The target was a bacterial DUF433 domain-containing protein: MHQARQQIAPGIEAGPDLVSGTPVLQGTRIPIWAVVRALVDLGSIEEVARSYEVEPEQIKQALSYTADVLEDIRVGVLT

Starting antibody Fv, with VH and VL each numbered sequentially: VH: EVQLQQSGPVLVKPGASVKISCKASGYTFTNDKMHWVRQSNGKSLEWIGRIFPLVDLASYKHNFKDKASLTVDKSSSTAYMELHSLTSEDSAVYYCARGLLDYWGQGTTLTVSS VL: QAVVTQESALTTSPGETVTLTCRSSTGAITTSNYVNWVQEKPDHLFTGLIAGISYRLPGVPARFSGSLIGDKAALTITGAQTEDEAIYFCALKVGYLWVFGGGTKLTVL

Predicted structure:
Amino acid sequence: MHQARQQIAPGIEAGPDLVSGTPVLQGTRIPIWAVVRALVDLGSIEEVARSYEVEPEQIKQALSYTADVLEDIRVGVLT
Amino acid sequence: EVQLQQSGPVLVKPGASVKISCKASGYTFTNDKMHWVRQSNGKSLEWIGRIFPLVDLASYKHNFKDKASLTVDKSSSTAYMELHSLTSEDSAVYYCARGLLDYWGQGTTLTVSS
Amino acid sequence: QAVVTQESALTTSPGETVTLTCRSSTGAITTSNYVNWVQEKPDHLFTGLIAGISYRLPGVPARFSGSLIGDKAALTITGAQTEDEAIYFCALKVGYLWVFGGGTKLTVL
């Protein structure tokens, strides 16, 4: 059975073959944790988007997904 | 005290558009997502979508993608839902709700009548 | 499309323990699911009770608890009070979308 990329949130994909199952930006191999780190380093959504050659919307989607995951942890949902 | 204050009831004709507001107070508006939900015939609840005010990012249930547009005004801590191309099937009470569905607005009754 | 099913109505008495359930048509509800419970009182007064199956939201009375019972999510009121007469909805997160149950009308006599 082919285990292709699966959209798990708007603009976010995961799959067993993608960065050890780590969520990535849709259509890329860029892990969401790397997007968060890049935001800290570069200080703007626009600069991170430019650096990864993606749309600013995709960086916003990564932030939204990250907030969801942290909320899941707060309320005890196992992911 | 967290409060979500919605705009008043609306009566419109089919084909119209309306914009419903939800003014938040008692918390940092950008810290939480805002959900929109409707209740038809005093019965079932339908999730319409959500907006993350920090980055102005909206996400929608598929069947509402062309029906609803979610926006925010961070300076006034207000979320908005615009509903387009209204039909009688859109008559419902519309609610905003904070990210954990913990605090809800009082509801906005929309009546679409020919 | 997931369908979320709840009891349409339940009756209890002050001081009794009552349990409301929430079932998904797509399979068992597990600890990896996100299930919220909300209360609707007269005149459209909605208040959240439980998030993520068992997380009691701040300010919610301790008599309300969320859990899993078999393949369903459950809301238990231990020592029901007359003010608990309300409609209770569960909401199941499916992917990034939410699906609400039909609501349970709880009567406290």
């Amino acid at each position: 059975m082919h285990q292709a990329r699966q959209q798990i949130a708007p603009g976010i994909e995961a799959g067993p073959d993608l960065v050890s199952g780590t969520p990535v930006l849709q259509g890329t191999r860029i892990p969401i944790w790397a997007v968060v780190r890049a935001l800290v380093d570069l200080g703007s959504i626009e600069e991170v988007a430019r650096s990864y050659e993606v749309e600013p919307e995709q960086i916003k989607q990564a932030l939204s997904y990250t907030a969801d995951v942290l909320e899941d942890i707060r309320v005890g949902v196992l992911t | 005290e967290v409060q979500l204050q919605q705009s008043g009831p609306v009566l419109v004709k089919p084909g119209a558009s309306v914009k419903i507001s939800c003014k938040a107070s008692g918390y940092t508006f950008t810290n939480d997502k805002m959900h929109w939900v409707r209740q038809s015939n005093g019965k079932s609840l339908e999730w319409i979508g959500r907006i993350f005010p920090l980055v102005d990012l909206a996400s929608y249930k598929h069947n509402f993608k062309d029906k609803a547009s979610l926006t925010v005004d961070k300076s006034s801590s207000t979320a908005y839902m615009e509903l387009h191309s209204l039909t009688s099937e859109d008559s419902a009470v519309y609610y905003c709700a904070r990210g954990l569905l913990d605090y809800w607005g009082q509801g906005t009754t929309l009546t679409v009548s020919s | 499309q997931a369908v979320v099913t709840q009891e349409s109505a339940l009756t209890t008495s002050p001081g009794e323990t009552v349990t409301l359930t929430c079932r998904s048509s797509t399979g068992a509800i597990t600890t990896s699911n996100y299930v919220n419970w909300v209360q609707e009182k007269p005149d459209h007064l909605f208040t959240g009770l439980i998030a993520g199956i068992s997380y009691r939201l701040p300010g919610v009375p301790a008599r309300f608890s969320g859990s899993l019972i078999g393949d369903k999510a459950a809301l238990t009121i231990t020592g029901a009070q007359t003010e608990d007469e309300a409609i209770y909805f569960c909401a199941l997160k499916v992917g990034y979308l939410w699906v609400f149950g039909g609501g349970t009308k709880l009567t406290v006599l």

All structures and binding outcomes here were computed rather than measured.

The first mutant had leucine in place of VL Thr31, glycine in place of VL Ser32 and serine in place of VL Tyr96. Per the model, these probably impaired recognition of the target, so the starting design remained the template. VL Leu31 kept threonine's contacts with target Leu78, but VL Ser96 lost target Ala9, and VH Lys33 let go of target Ser64, which hydrogen-bonded to VH Arg50 instead.

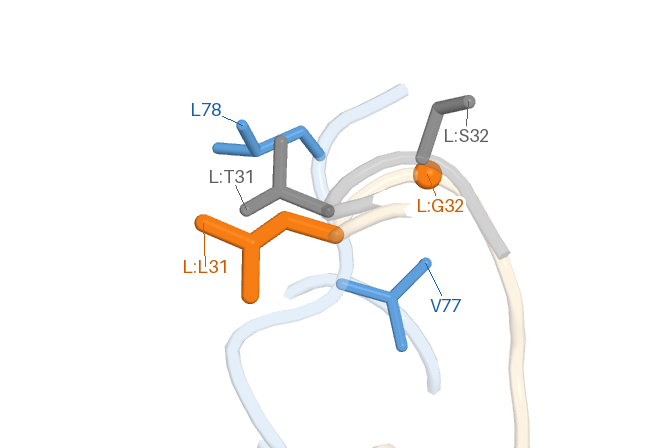
Leucine and glycine in place of VL Thr31 and Ser32 near target Val77 and Leu78, with old side chains gray, new ones orange and target residues blue. Dashes in these pictures mark polar contacts in a single prediction; some don't hold up in repeat predictions, and the text doesn't count them.

With isoleucine in place of VH Phe52, alanine in place of VL Thr31 and glutamine in place of VL Tyr34, the binder was predicted to bind far worse. The original rings had rested against target Ser64 and Ala67 (VH Phe52) and Asp72, Val75 and Val77 (VL Tyr34). The mutant could not be placed reliably, leaving the cause unresolved.

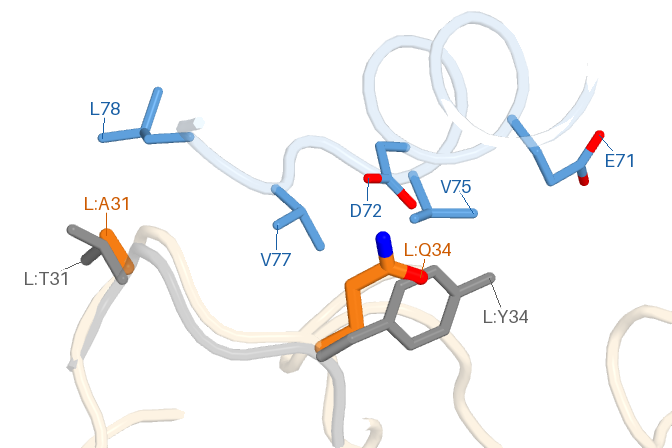
Glutamine and alanine in place of VL Tyr34 and Thr31, overlaid on the template's pose near target Asp72, Val75, Val77 and Leu78.

Judged against the template, leucine alone in place of VL Thr31 gave a firmer predicted hold and was kept. Both residues lay against target Leu78 and shared a backbone hydrogen bond with it. Leucine may have suited that nonpolar neighbor better, although a salt bridge also appeared between VL Lys93 and target Asp72.

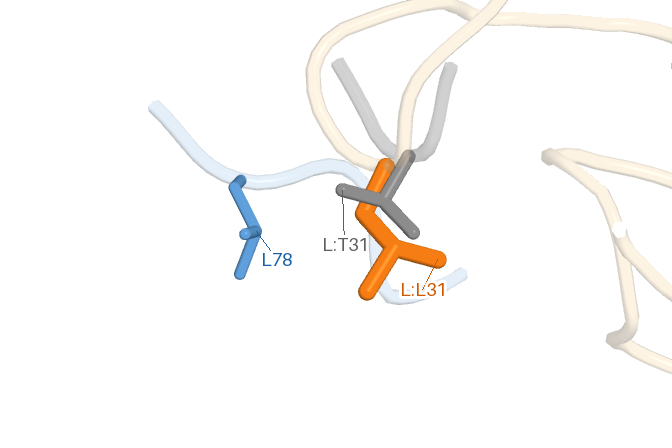
Leucine in place of VL Thr31, beside target Leu78.

Serine in place of VL Tyr34 amounted to an upgrade in modelled binding and joined the template. Tyrosine had leaned on target Glu71, Val75 and Val77, whereas serine only grazed Val77. The contacts did not explain the gain.

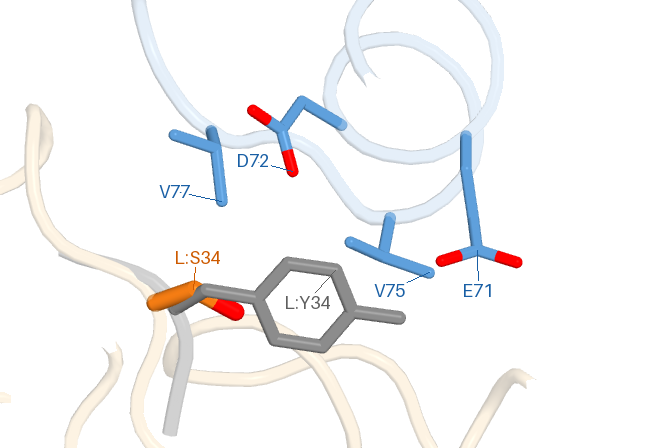
Serine in place of VL Tyr34, with target Glu71, Asp72, Val75 and Val77.

According to the prediction, histidine in place of VL Tyr55 made the binder no better or worse at holding the target, and tyrosine stayed. Either ring covered target Val75, suggesting that the smaller one sufficed.

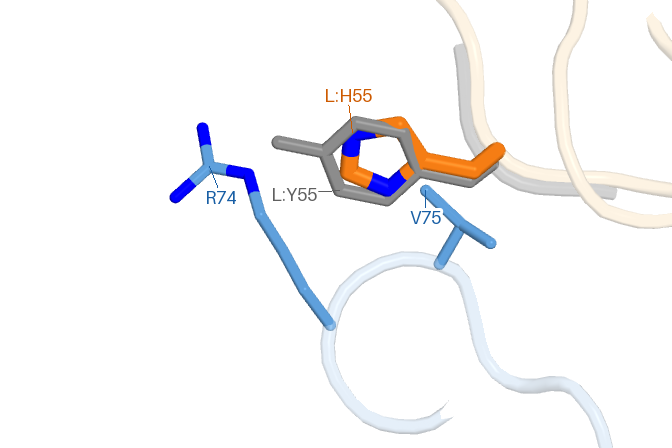
Histidine in place of VL Tyr55, near target Arg74 and Val75.

Per the model, serine in place of VH Lys33, arginine in place of VH Leu100 and methionine in place of VL Tyr96 probably impaired recognition severely. In the template, the lysine had engaged target Ser64 and Asp68, the leucine Glu71, and the tyrosine Ala9 and Pro10. No dependable complex emerged, and no single replacement could be blamed.

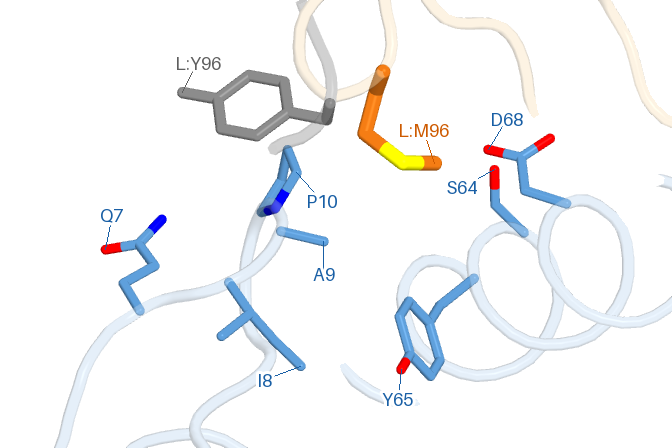
Methionine in place of VL Tyr96, with target Ala9, Pro10, Tyr65 and Asp68.

With only aspartate in place of VH Lys33, the binder was expected to bind far worse. Lysine had formed a salt bridge with target Asp68 and hydrogen-bonded to the side chain and backbone of target Ser64. Aspartate gave these up and put a negative charge near Asp68, and the binder shifted position. Lost bonding and repulsion probably both contributed.

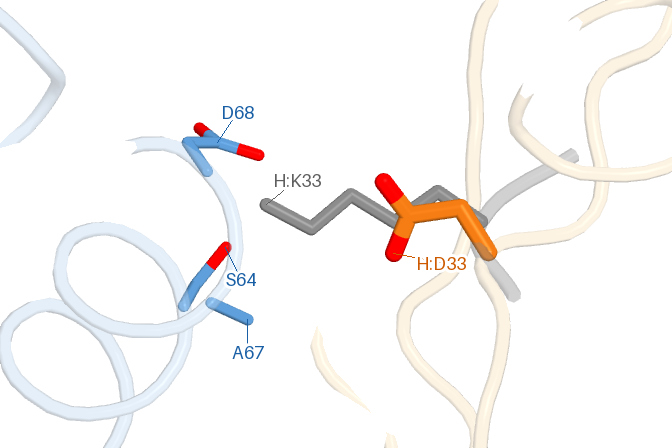
Aspartate in place of VH Lys33, near target Ser64, Ala67 and Asp68.

Compared with the template, tryptophan in place of VH Phe52 left the computed hold neither firmer nor looser, and was set aside. The larger ring kept target Ser64 and Ala67 and reached Leu63, while the VH Val55 backbone gained a hydrogen bond to target Lys60. The extra contact brought no clear benefit.

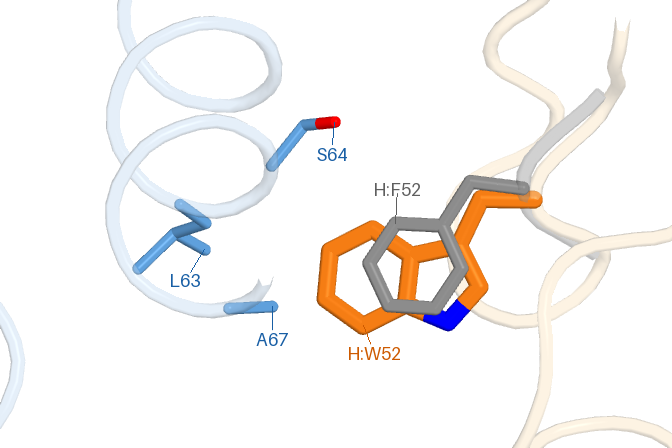
Tryptophan in place of VH Phe52, with target Leu63, Ser64 and Ala67.

Tyrosine in place of VH Arg50 counted as a downgrade in predicted binding. It traded a salt bridge with target Asp68 for a hydrogen bond to target Ser64. A neutral hydroxyl apparently could not make up for positive charge beside that aspartate.

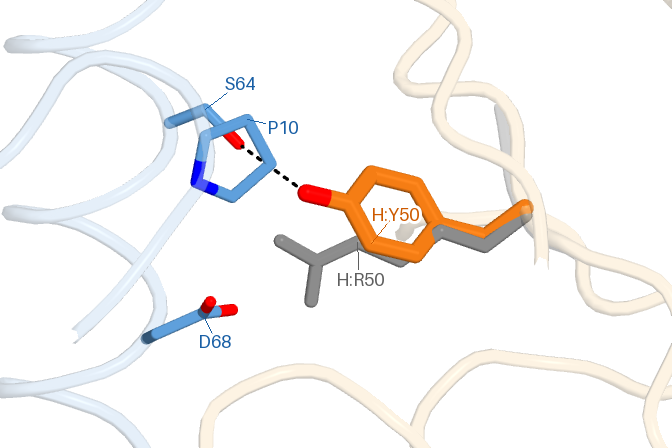
Tyrosine in place of VH Arg50, near target Pro10, Ser64 and Asp68.

According to the prediction, aspartate in place of VH Phe52, threonine in place of VL Leu31 and tyrosine in place of VL Trp98 made the binder worse at holding the target. VH Asp52 hydrogen-bonded to target Ser64 but lost the ring's packing on the helix, and VH Lys33 no longer pressed against Ser64. VL Thr31 retained target Leu78, and neither residue at VL 98 made lasting contact. Losing the ring and undoing the earlier leucine gain were both plausible causes.

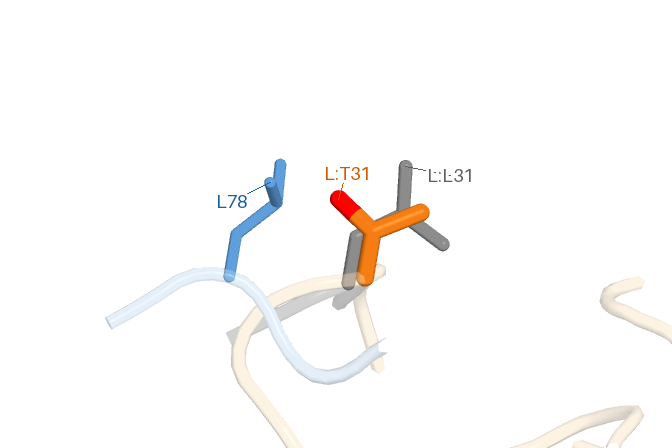
Threonine in place of VL Leu31, beside target Leu78.

Per the model, asparagine in place of VL Ser32 probably left recognition intact, and the template was unchanged. Serine had only brushed target Val77 and Leu78. The longer amide hydrogen-bonded to the Leu78 backbone, perhaps gaining little over the bonds both could make with water.

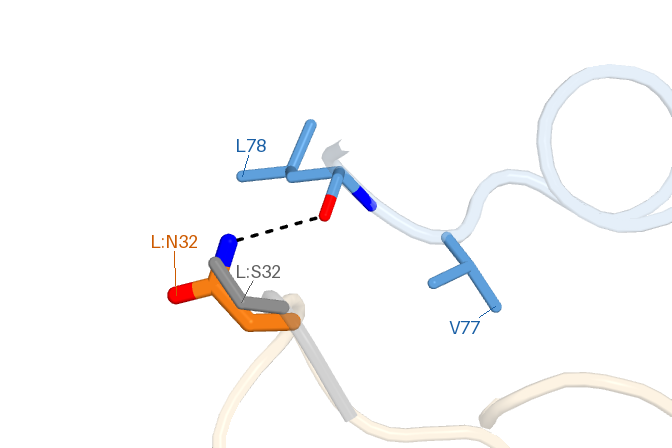
Asparagine in place of VL Ser32, near target Val77 and Leu78.

With aspartate in place of VL Gly52, modelled binding was far worse, and the binder's position became uncertain. Glycine had sat just within reach of target Val75 and Val77. A charged side chain may have been too bulky or too polar beside these valines.

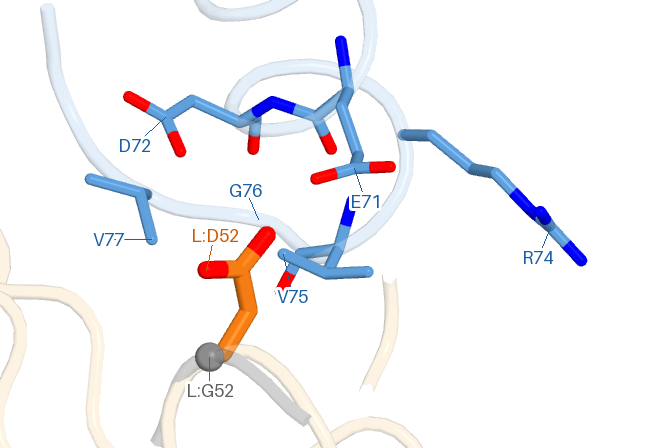
Aspartate in place of VL Gly52, overlaid on the template's pose near target Glu71, Asp72, Val75 and Val77.

The next mutant combined tryptophan in place of VH Phe52, asparagine in place of VL Ser32 and glutamine in place of VL Gly95. Judged against the template, its predicted hold was firmer, and all three replacements were carried forward. VH Trp52 again reached target Leu63, and VL Asn32 again bonded to the target Leu78 backbone. Where glycine had skimmed target Ile8, VL Gln95 lay against it and hydrogen-bonded to the backbone of target Gln7. VL Tyr96 also left target Pro10 for Tyr65 and Asp68. Since the other two replacements had each been neutral, glutamine's grip on the target strand was a plausible contributor, but it was never tested alone.

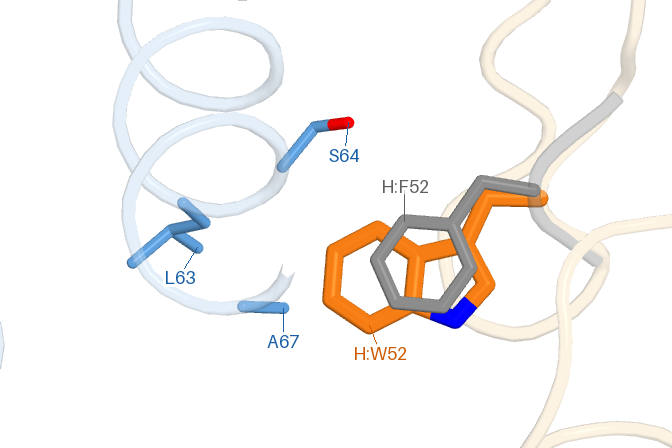
Tryptophan in place of VH Phe52, beside target Leu63, Ser64 and Ala67.

Phenylalanine in place of VL Tyr96 was a neutral replacement for computed binding and was not adopted. The ring kept target Ala9, Tyr65 and Asp68 and picked up Val69, but lost its packing and hydrogen bond with target Asp72. The hydroxyl seemed dispensable, or else the new nonpolar contact offset its loss.

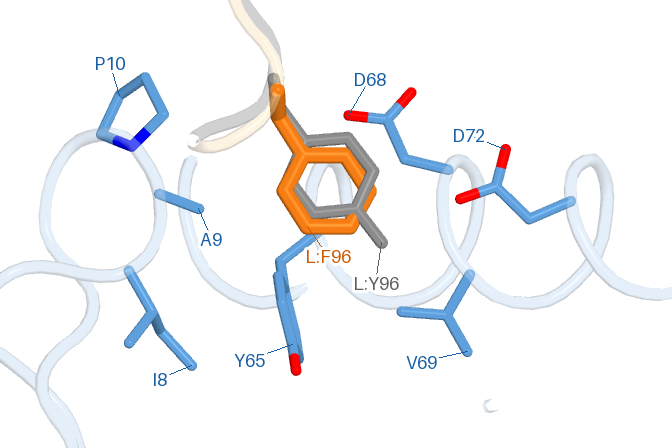
Phenylalanine in place of VL Tyr96, with target Ala9, Tyr65, Asp68, Val69 and Asp72.

According to the prediction, histidine in place of VL Tyr55 made this template no better or worse at holding the target, so tyrosine remained. By now the tyrosine also hydrogen-bonded to target Arg74. Histidine kept only the contact with target Val75, implying that the bond added little.

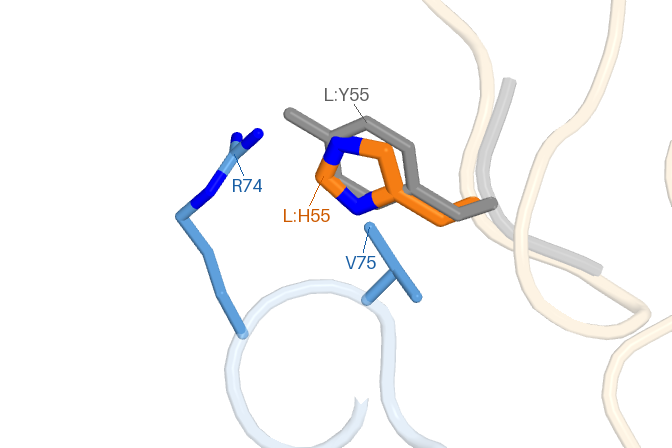
Histidine in place of VL Tyr55, beside target Arg74 and Val75.

Per the model, alanine in place of VH Asn31, threonine in place of VL Ile53 and histidine in place of VL Tyr55 probably left recognition about the same, and none was kept. The first two positions made no consistent target contact before or after. Histidine again retained target Val75 without the bond to Arg74, while VL Ala51 lost touch with that valine.

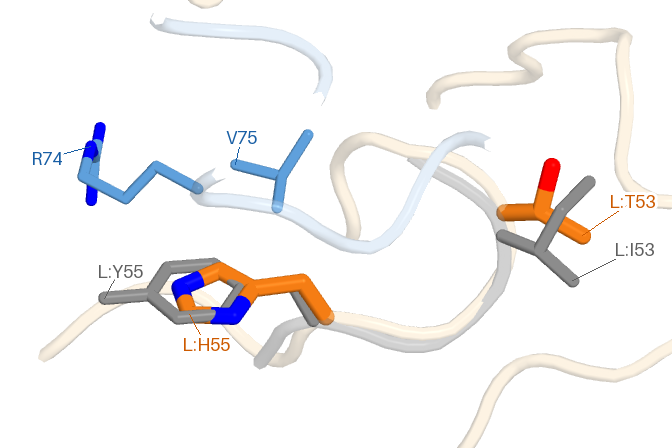
Histidine and threonine in place of VL Tyr55 and Ile53, near target Arg74 and Val75.

The best design carried VH Trp52 with VL Leu31, Asn32, Ser34 and Gln95, and was predicted to bind far better than the start: VH: EVQLQQSGPVLVKPGASVKISCKASGYTFTNDKMHWVRQSNGKSLEWIGRIWPLVDLASYKHNFKDKASLTVDKSSSTAYMELHSLTSEDSAVYYCARGLLDYWGQGTTLTVSS VL: QAVVTQESALTTSPGETVTLTCRSSTGAITLNNSVNWVQEKPDHLFTGLIAGISYRLPGVPARFSGSLIGDKAALTITGAQTEDEAIYFCALKVQYLWVFGGGTKLTVL

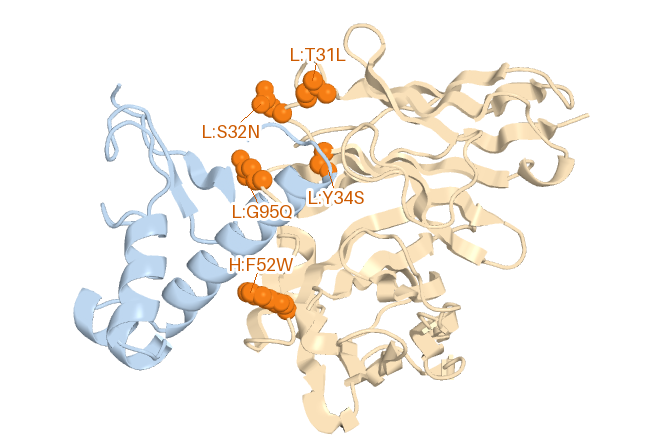
The whole final complex, with the target pale blue, the binder pale orange and side chains that differ from the start as orange spheres.

The predictions favored positive side chains at VH 33 and VH 50, facing target Asp68 and Ser64, and an aromatic ring at VH 52 against the same helix. Near the target's C-terminus, they favored leucine at VL 31 beside target Leu78, serine over tyrosine at VL 34, and either tyrosine or histidine at VL 55 on target Val75. Tyrosine and phenylalanine served about equally at VL 96. Glutamine at VL 95, reaching target Gln7 and Ile8, was favored in combination with VH Trp52 and VL Asn32. The clearest things to avoid for predicted binding were aspartate at VH 33 or VL 52 and, less severely, giving up the VH Arg50 salt bridge.